# Fitting an antibody Fv to a DUF3788 protein

This site posed a mixed chemical problem: exposed aromatic rings lay beside lysine and arginine side chains, and a binder had to cover both while compensating for the water stripped from any polar group. The target was a DUF3788 domain-containing protein from Bacillota. All structures and binding changes described here were computed, and none was confirmed by measurement.

Target sequence: MFERMLDKSRKPDEAEIREYIGEDSYKRLCQFESILSEQYQLSKELRFPFGNHYGWGYKLSHKSIHLCYAFFEKGAFTITVQIGDRQVPKAEQIIAEMSPKARELWANRYPCGDIGGWIHYRVLEDEELAEVISFVNAKRAPK

Starting Fv: VH: QITLKESGPTLVKPTQTLTLTCTFSGFSISNPHFVGSWIRQPPGKALEWLALIFHNDPKENNPSLKSRLTVTKDTSKNQVVLTMTNMDPVDTATYYCARTGDLGELDYWGQGTLVTVSS VL: DIQMTQSPSSLSTSVGDRVTITCRASQGIDDQLAWYQQKPGKAPKLLIYEANSLTSGVASRFSGSGSGTDFTFTISSLQPEDVATYFCQQSYDFPLTFGQGTKLEIK

Predicted structure:
């Protein structure tokens, strides 16, 4: 369940992504992209980054500055955001009012630097979009 | 604080099997995003990536050394283990373990251990 | 395998100077490139990932740029503690591969 698209030789088109992540997740992904496009000068690139662990996803950037990845999964997608040490105070400010899921993801972040870390937020519900966007905003304030 | 430490023999004879252990402190290798790598550096030469292991046990080996390398992990000891068979003097190098980040960057390294292969 | 070629192999310059090191991949690797600093007798230290993203806790005088096959690492104003060997590394495809290194010294 939630299998990643791990065949590097088979680059998915938008219809294949929609079919794979499912209709509800596709709508959430489009809404996520739309909100980020209002907040940033968003660019989107289809990528197969490091290894067979992550698979195909979108790299989302503000101009040339990396914001997050959206990795495609069977029935879902996961937003991967790195929060650096300088951004931790902002992340901790927003996490206080978030769901138990978001608080657990923050608490168990994959460490980077002294206190920062990587957030891997699998989006399964419409109401989760606001939380994952807040993590992106903690990495870089919107325009 | 995340630290990694390599341990194992510093001198091996040609044809022997090398076993190196990387012990993680301040970070659990059972983390579902964990990736651990082994890298070596012959004296005065470039770094060479050897192998990695994901938290859920998939592995990648450098194809030039594939049949000689085994990487495993022991989550109860918070350790990653490299086994390299049929050692040769050209395998003399400093061996490092490293944590591999989500994008393939090697973000935490052990201090390294020099392994000399000679008769 | 993807070959990573660095230039120059060594350079000697003065404190305060701008330093530029280049790395070229034998095929396109998008932006999946990292830069490391290695001081004698020490393990490498990650400075930059994804070509231009500065690792947390690394000084802002370090920067990277490029995509595809051609990448540049820059130290805007060389400091005495920056004496080291610098390596690039691609993570686009297995096996992960490194450049041969650039040894940086102060005159």
């Amino acid at each position: 369940m939630f299998e990643r698209m791990l065949d590097k030789s088979r680059k998915p088109d938008e219809a294949e992504i929609r079919e794979y992540i499912g209709e509800d997740s596709y709508k959430r992904l489009c809404q996520f992209e739309s909100i980020l496009s209002e907040q940033y000068q968003l660019s989107k690139e289809l990528r197969f980054p490091f290894g067979n662990h992550y698979g195909w996803g979108y790299k989302l950037s503000h101009k040339s500055i990396h914001l997050c990845y959206a990795f495609f999964e069977k029935g879902a997608f996961t937003i991967t955001v790195q929060i650096g040490d300088r951004q931790v105070p902002k992340a901790e400010q927003i996490i206080a009012e978030m769901s138990p899921k978001a608080r657990e993801l923050w608490a168990n972040r994959y460490p980077c630097g002294d206190i920062g870390g990587w957030i891997h937020y699998r989006v399964l519900e419409d109401e989760e979009l606001a939380e994952v966007i807040s993590f992106v905003n903690a990495k870089r304030a919107p325009k | 604080q995340i630290t990694l430490k390599e341990s194992g023999p510093t001198l091996v004879k040609p044809t022997q099997t090398l076993t190196l252990t990387c012990t993680f402190s301040g970070f659990s290798i059972s983390n579902p995003h964990f990736v651990g790598s082994w890298i070596r550096q012959p004296p005065g030469k470039a770094l060479e990536w050897l192998a990695l292991i994901f938290h859920n046990d998939p592995k990648e080996n450098n194809p030039s050394l594939k049949s000689r390398l085994t990487v495993t992990k022991d989550t109860s000891k918070n350790q990653v283990v490299l086994t390299m068979t049929n050692m040769d003097p050209v395998d003399t190098a400093t061996y490092y373990c490293a944590r591999t980040g989500d994008l393939g960057e090697l973000d935490y390294w052990g201090q390294g251990t020099l392994v000399t292969v000679s008769s | 395998d993807i070959q990573m070629t660095q230039s120059p192999s060594s350079l000697s310059t003065s404190v305060g100077d701008r330093v530029t090191i280049t790395c070229r991949a034998s095929q396109g690797i998008d932006d999946q490139l990292a830069w490391y600093q290695q001081k004698p007798g020490k393990a490498p230290k990650l400075l930059i990932y994804e070509a231009n993203s500065l690792t947390s806790g690394v000084a802002s005088r370090f920067s990277g740029s490029g995509s595809g096959t051609d990448f540049t690492f820059t130290i805007s104003s060389l400091q005495p503690e920056d004496v080291a060997t610098y390596f690039c590394q691609q993570s686009y495809d297995f096996p992960l591969t490194f450049g041969q290194g650039t040894k940086l010294e102060i005159k």

Numbering is sequential along each chain, and binder residues are marked VH or VL. Each mutant was made from, and compared with, the baseline, meaning the best design at that point.

## 1. VL p.Ser56Lys

With VL p.Ser56Lys, the Fv was predicted to bind less tightly. The CDR-L2 serine had only grazed target Asp85. Lysine might have paired with that carboxylate, but the mutant could not be placed reliably, so contacts did not explain the loss. Serine stayed.

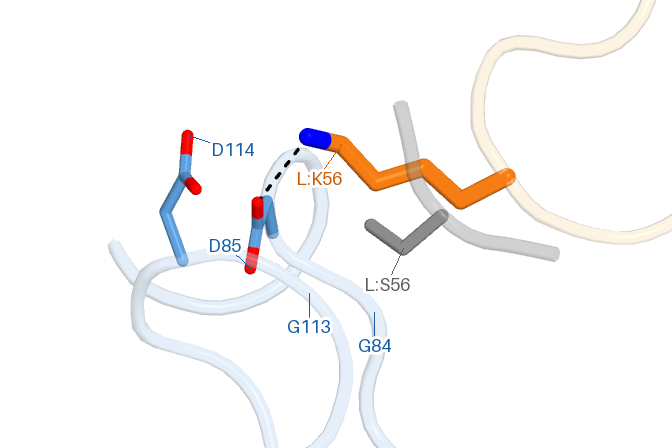
VL p.Ser56Lys, with the old side chain in gray, the new one in orange, and target Gly84, Asp85, Gly113 and Asp114 in blue. Throughout, dashed lines are the polar contacts of just the one model drawn; the description keeps to bonds found in a majority of the models.

## 2. VH p.Gly104Trp

After VH p.Gly104Trp, computed affinity fell far below the baseline's. This CDR-H3 glycine had brushed target Phe50, and the mutant gave no trustworthy binding geometry. The indole may have lacked room, or the loop may have needed glycine's backbone freedom. The mutation was dropped.

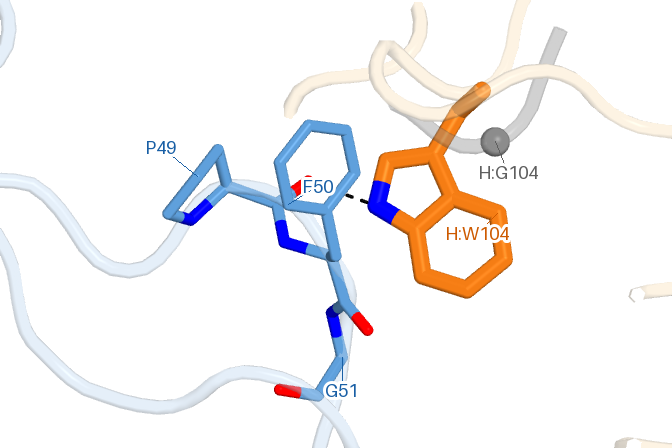
VH p.Gly104Trp beside target Pro49, Phe50 and Gly51.

## 3. VH p.Val35Tyr

Swapping in VH p.Val35Tyr gave a much weaker predicted binder. The CDR-H1 valine had rested against target Phe50, and a phenol ring probably crowded that contact, although the mutant's placement was too uncertain to show it. Valine was retained.

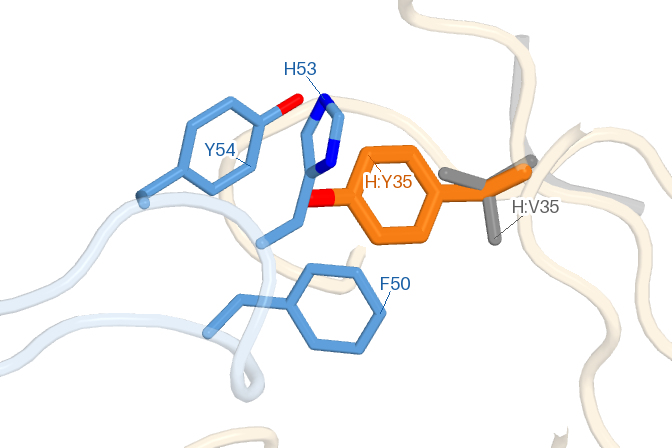
VH p.Val35Tyr laid onto the baseline pose, with target Phe50, His53 and Tyr54.

## 4. VH p.Gly104Tyr

When VH p.Gly104Tyr was introduced, modelled binding was greatly weakened. Glycine's glancing contact with target Phe50 again gave way to an unreliable model. Both aromatic replacements thus suggested a tight space or a backbone requirement, and glycine stayed.

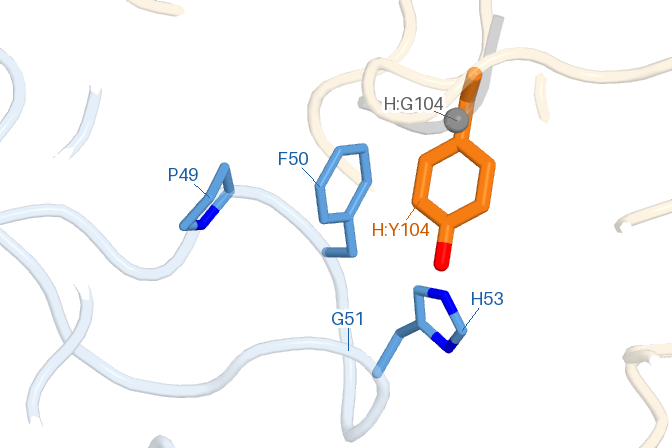
VH p.Gly104Tyr near target Pro49, Phe50, Gly51 and His53.

## 5. VL p.Asp30Glu

The verdict on VL p.Asp30Glu was essentially unchanged predicted binding. In CDR-L1, either acid lay against target Arg47 and formed a salt bridge with it. The extra methylene apparently added nothing to a charge pair already within reach, so the baseline kept aspartate.

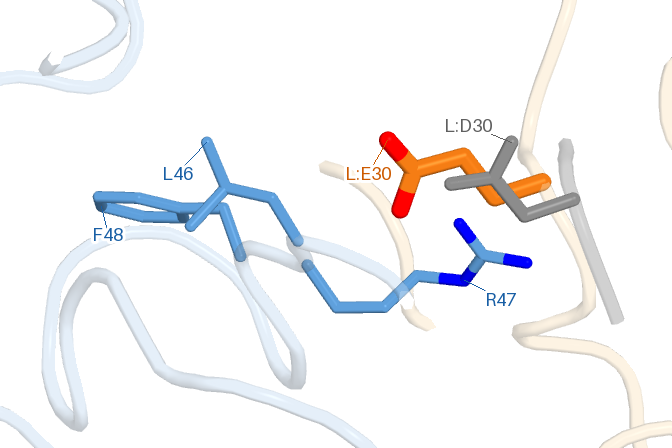
VL p.Asp30Glu with target Leu46, Arg47 and Phe48.

## 6. VH p.Thr100Tyr

With VH p.Thr100Tyr, the Fv was expected to bind far less tightly. The CDR-H3 threonine had packed against target Phe50 while its backbone hydrogen-bonded to target Tyr110. No dependable structure emerged for tyrosine, but excess bulk beside that phenylalanine was again plausible. The baseline stood.

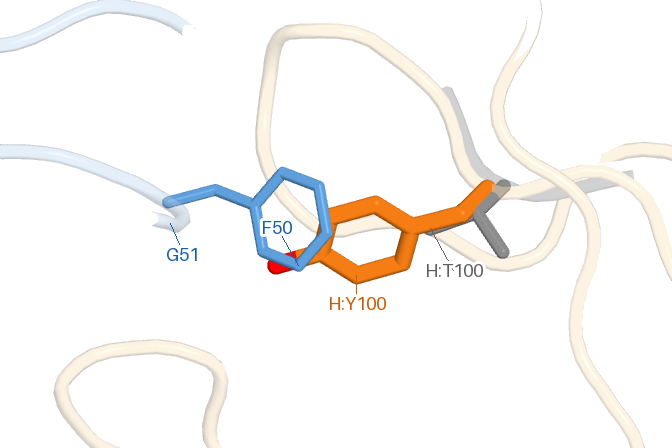
VH p.Thr100Tyr laid onto the baseline pose, with target Phe50 and Gly51.

## 7. VH p.Leu103Ile

After VH p.Leu103Ile, computed affinity was about level with the baseline's. Moving the branch point kept this CDR-H3 residue on target Tyr69 but exchanged target Trp118 for Pro49. VH Leu52 also lost contact with target Phe50, and VH Asp102 with target Trp118. The two packing arrangements seemed comparable, and leucine stayed.

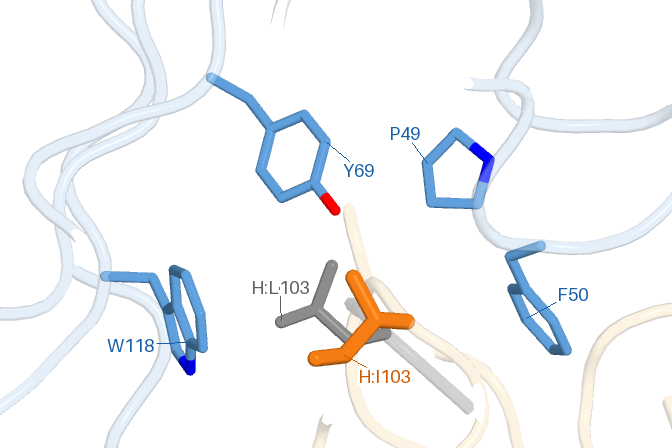
VH p.Leu103Ile among target Pro49, Phe50, Tyr69 and Trp118.

## 8. VH p.Arg99Ser

Swapping in VH p.Arg99Ser left predicted binding much like the baseline's. The CDR-H3 arginine had lain against target Tyr110 and hydrogen-bonded to both that residue and the backbone of target Pro111. Serine kept only the bond to the tyrosine.

Its neighbours may have compensated. VH Asp107 gained a hydrogen bond to target Tyr110, VH Tyr108 met target Pro111, and VH Leu103 reached target Pro49. Against that, VH Thr100 lost its backbone bond to target Tyr110, and VH Asp102 and Leu103 left target Trp118. Arginine was retained.

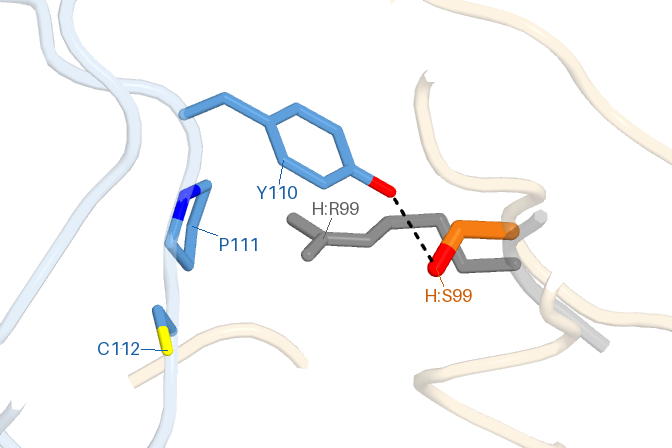
VH p.Arg99Ser beside target Tyr110, Pro111 and Cys112.

## 9. VL p.Ser56Asn

When VL p.Ser56Asn was introduced, modelled binding was essentially unchanged. Asparagine made fuller contact with target Asp85 than serine had, but that contact appeared to be worth little. The mutation was not carried forward.

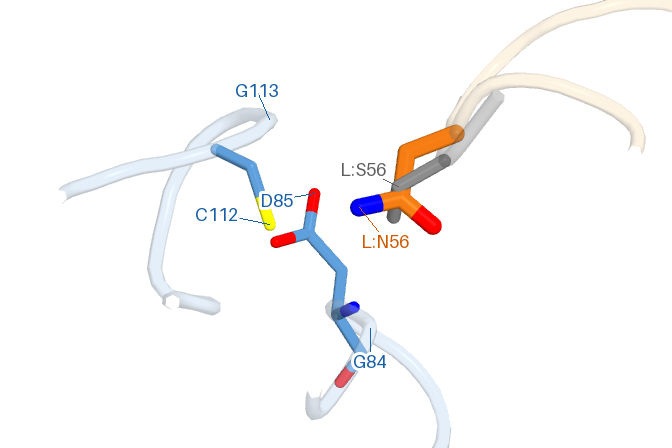
VL p.Ser56Asn with target Gly84, Asp85, Cys112 and Gly113.

## 10. VH p.Pro58Asp

The result for VH p.Pro58Asp was improved predicted binding. The CDR-H2 proline had made no consistent contact, whereas aspartate settled against target His53. Elsewhere, VL Glu50 gained a hydrogen bond to target His66. A carboxylate is a reasonable partner for an imidazole, though removing proline's backbone constraint may also have helped. This mutant became the baseline.

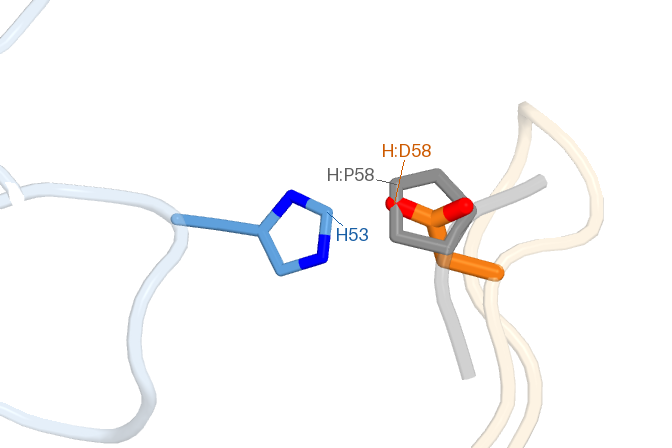
VH p.Pro58Asp next to target His53.

## 11. VL p.Glu50Asp

With VL p.Glu50Asp, the Fv was predicted to bind less tightly. The shorter CDR-L2 acid preserved the salt bridge to target Lys59 and the hydrogen bond to target Tyr69. It lost glutamate's packing against both, however, along with the bond to target His66. Reach seemed to matter even with the charge intact, and glutamate stayed.

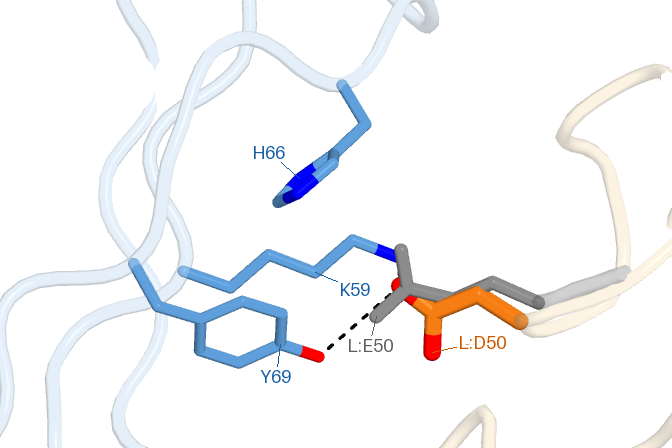
VL p.Glu50Asp with target Lys59, His66 and Tyr69.

## 12. VH p.Thr100Val

After VH p.Thr100Val, computed affinity rose above the baseline's. Valine kept the contact with target Phe50 and the backbone bond to target Tyr110, while VH Asp102 gained a backbone hydrogen bond to target Tyr54. Exchanging a hydroxyl for a methyl probably suited the phenyl ring without adding the bulk that tyrosine had. Valine joined the baseline.

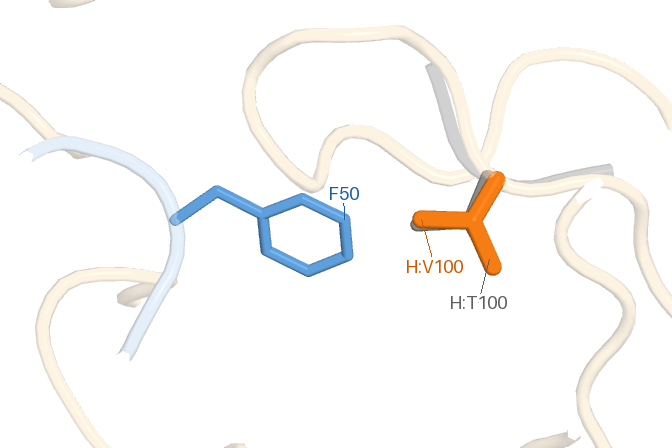
VH p.Thr100Val beside target Phe50.

## 13. VH p.His33Glu

Swapping in VH p.His33Glu gave a weaker predicted binder. Like the CDR-H1 histidine, glutamate touched target Tyr110 and His120, but it lacked the hydrogen bond to the latter. VH Asp102 gained contact with target Tyr110, while VL Tyr49 lost target Trp118. The missing bond and a charge placed among rings were likely costs. Histidine was retained.

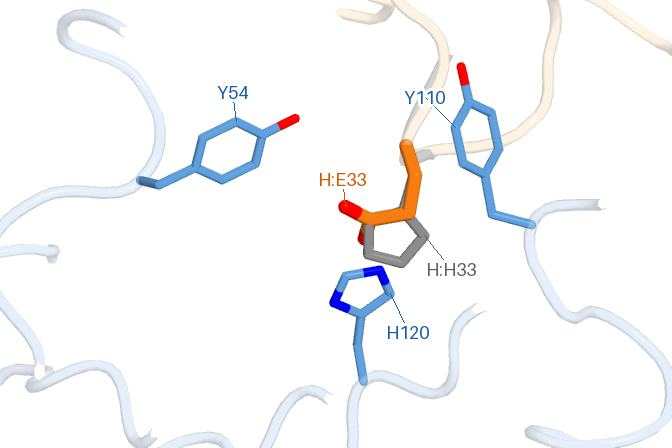
VH p.His33Glu with target Tyr54, Tyr110 and His120.

## 14. VH p.Asp102Ile

When VH p.Asp102Ile was introduced, modelled binding improved greatly. The CDR-H3 aspartate had touched target Tyr54, Trp118 and His120, hydrogen-bonding to the tyrosine and histidine. Isoleucine gave up those bonds but packed against all three rings and target Tyr110 too. The carboxylate's bonds had probably never repaid the cost of desolvating it in this aromatic pocket.

Elsewhere, VH His33 gained a hydrogen bond to target Tyr54, VH Asn31 met target Tyr110, and VL Gln32 moved its hydrogen bond from the backbone of target Phe50 to that of Pro49. VL Tyr49 lost contact with target Trp118, and VH Leu52 with target Phe50. Isoleucine was carried forward.

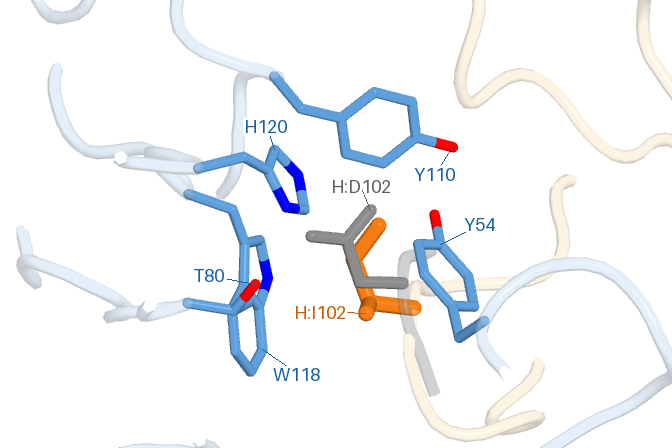
VH p.Asp102Ile among target Tyr54, Thr80, Tyr110, Trp118 and His120.

## 15. VH p.His33Val

The verdict on VH p.His33Val was poorer predicted binding. In this baseline, histidine contacted target Tyr54, Tyr110 and His120 and hydrogen-bonded to the first. Valine reached only target Tyr110, and VH Ile102 lost its own contact with that ring. Neither valine nor glutamate seemed able to replace a flat ring that could also hydrogen-bond, and histidine stayed.

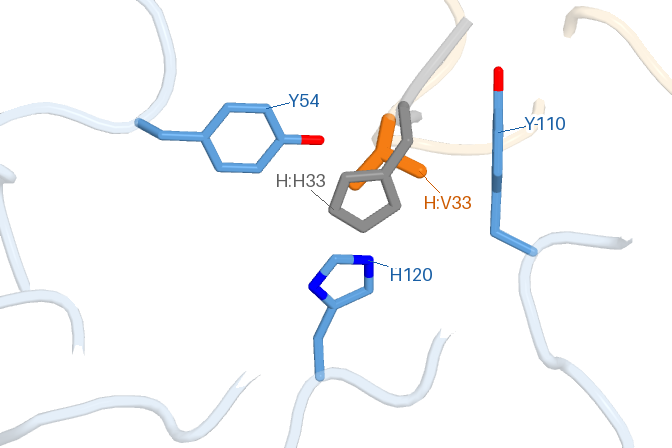
VH p.His33Val with target Tyr54, Tyr110 and His120.

## The best design

The highest-ranked Fv combined VH p.Pro58Asp, p.Thr100Val and p.Asp102Ile. It was predicted to bind far better than the starting design, and its interface was modelled with confidence.

Final Fv: VH: QITLKESGPTLVKPTQTLTLTCTFSGFSISNPHFVGSWIRQPPGKALEWLALIFHNDDKENNPSLKSRLTVTKDTSKNQVVLTMTNMDPVDTATYYCARVGILGELDYWGQGTLVTVSS VL: DIQMTQSPSSLSTSVGDRVTITCRASQGIDDQLAWYQQKPGKAPKLLIYEANSLTSGVASRFSGSGSGTDFTFTISSLQPEDVATYFCQQSYDFPLTFGQGTKLEIK

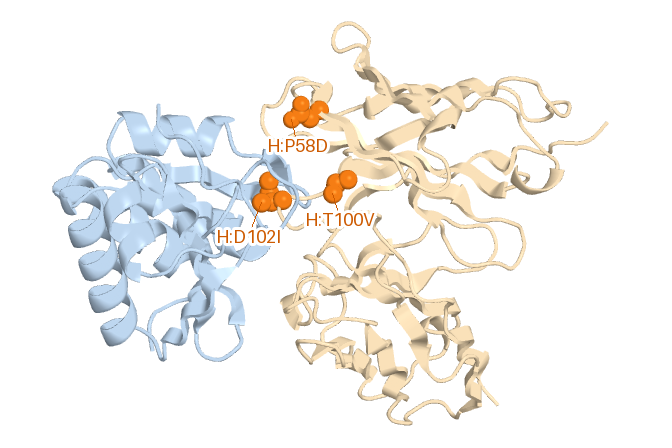
The whole final complex, with the target in pale blue, the binder in pale orange and the side chains that differ from the start as orange spheres.

## What this target wanted

The predictions favored a CDR-H3 that met the target's rings with aliphatic side chains. VH Ile102, among target Tyr54, Tyr110, Trp118 and His120, gave the largest gain. Compact VH Val100 suited target Phe50, and either leucine or isoleucine served at VH 103 against target Tyr69. In CDR-H1, VH His33 was preferred, apparently for combining ring packing with a hydrogen bond.

Facing target Arg47 and Lys59, the models placed acids at VL 30, 31 and 50. Either acid served at VL 30, whereas VL 50 did better with glutamate's length. Aspartate was also favored over proline at VH 58, although its contact with target His53 did not persist in the final model. VH 99 tolerated serine, and VL 56 asparagine.

The predictions argued against lysine at VL 56 and, most strongly, against large aromatic side chains at VH 35, 100 and 104, around target Phe50.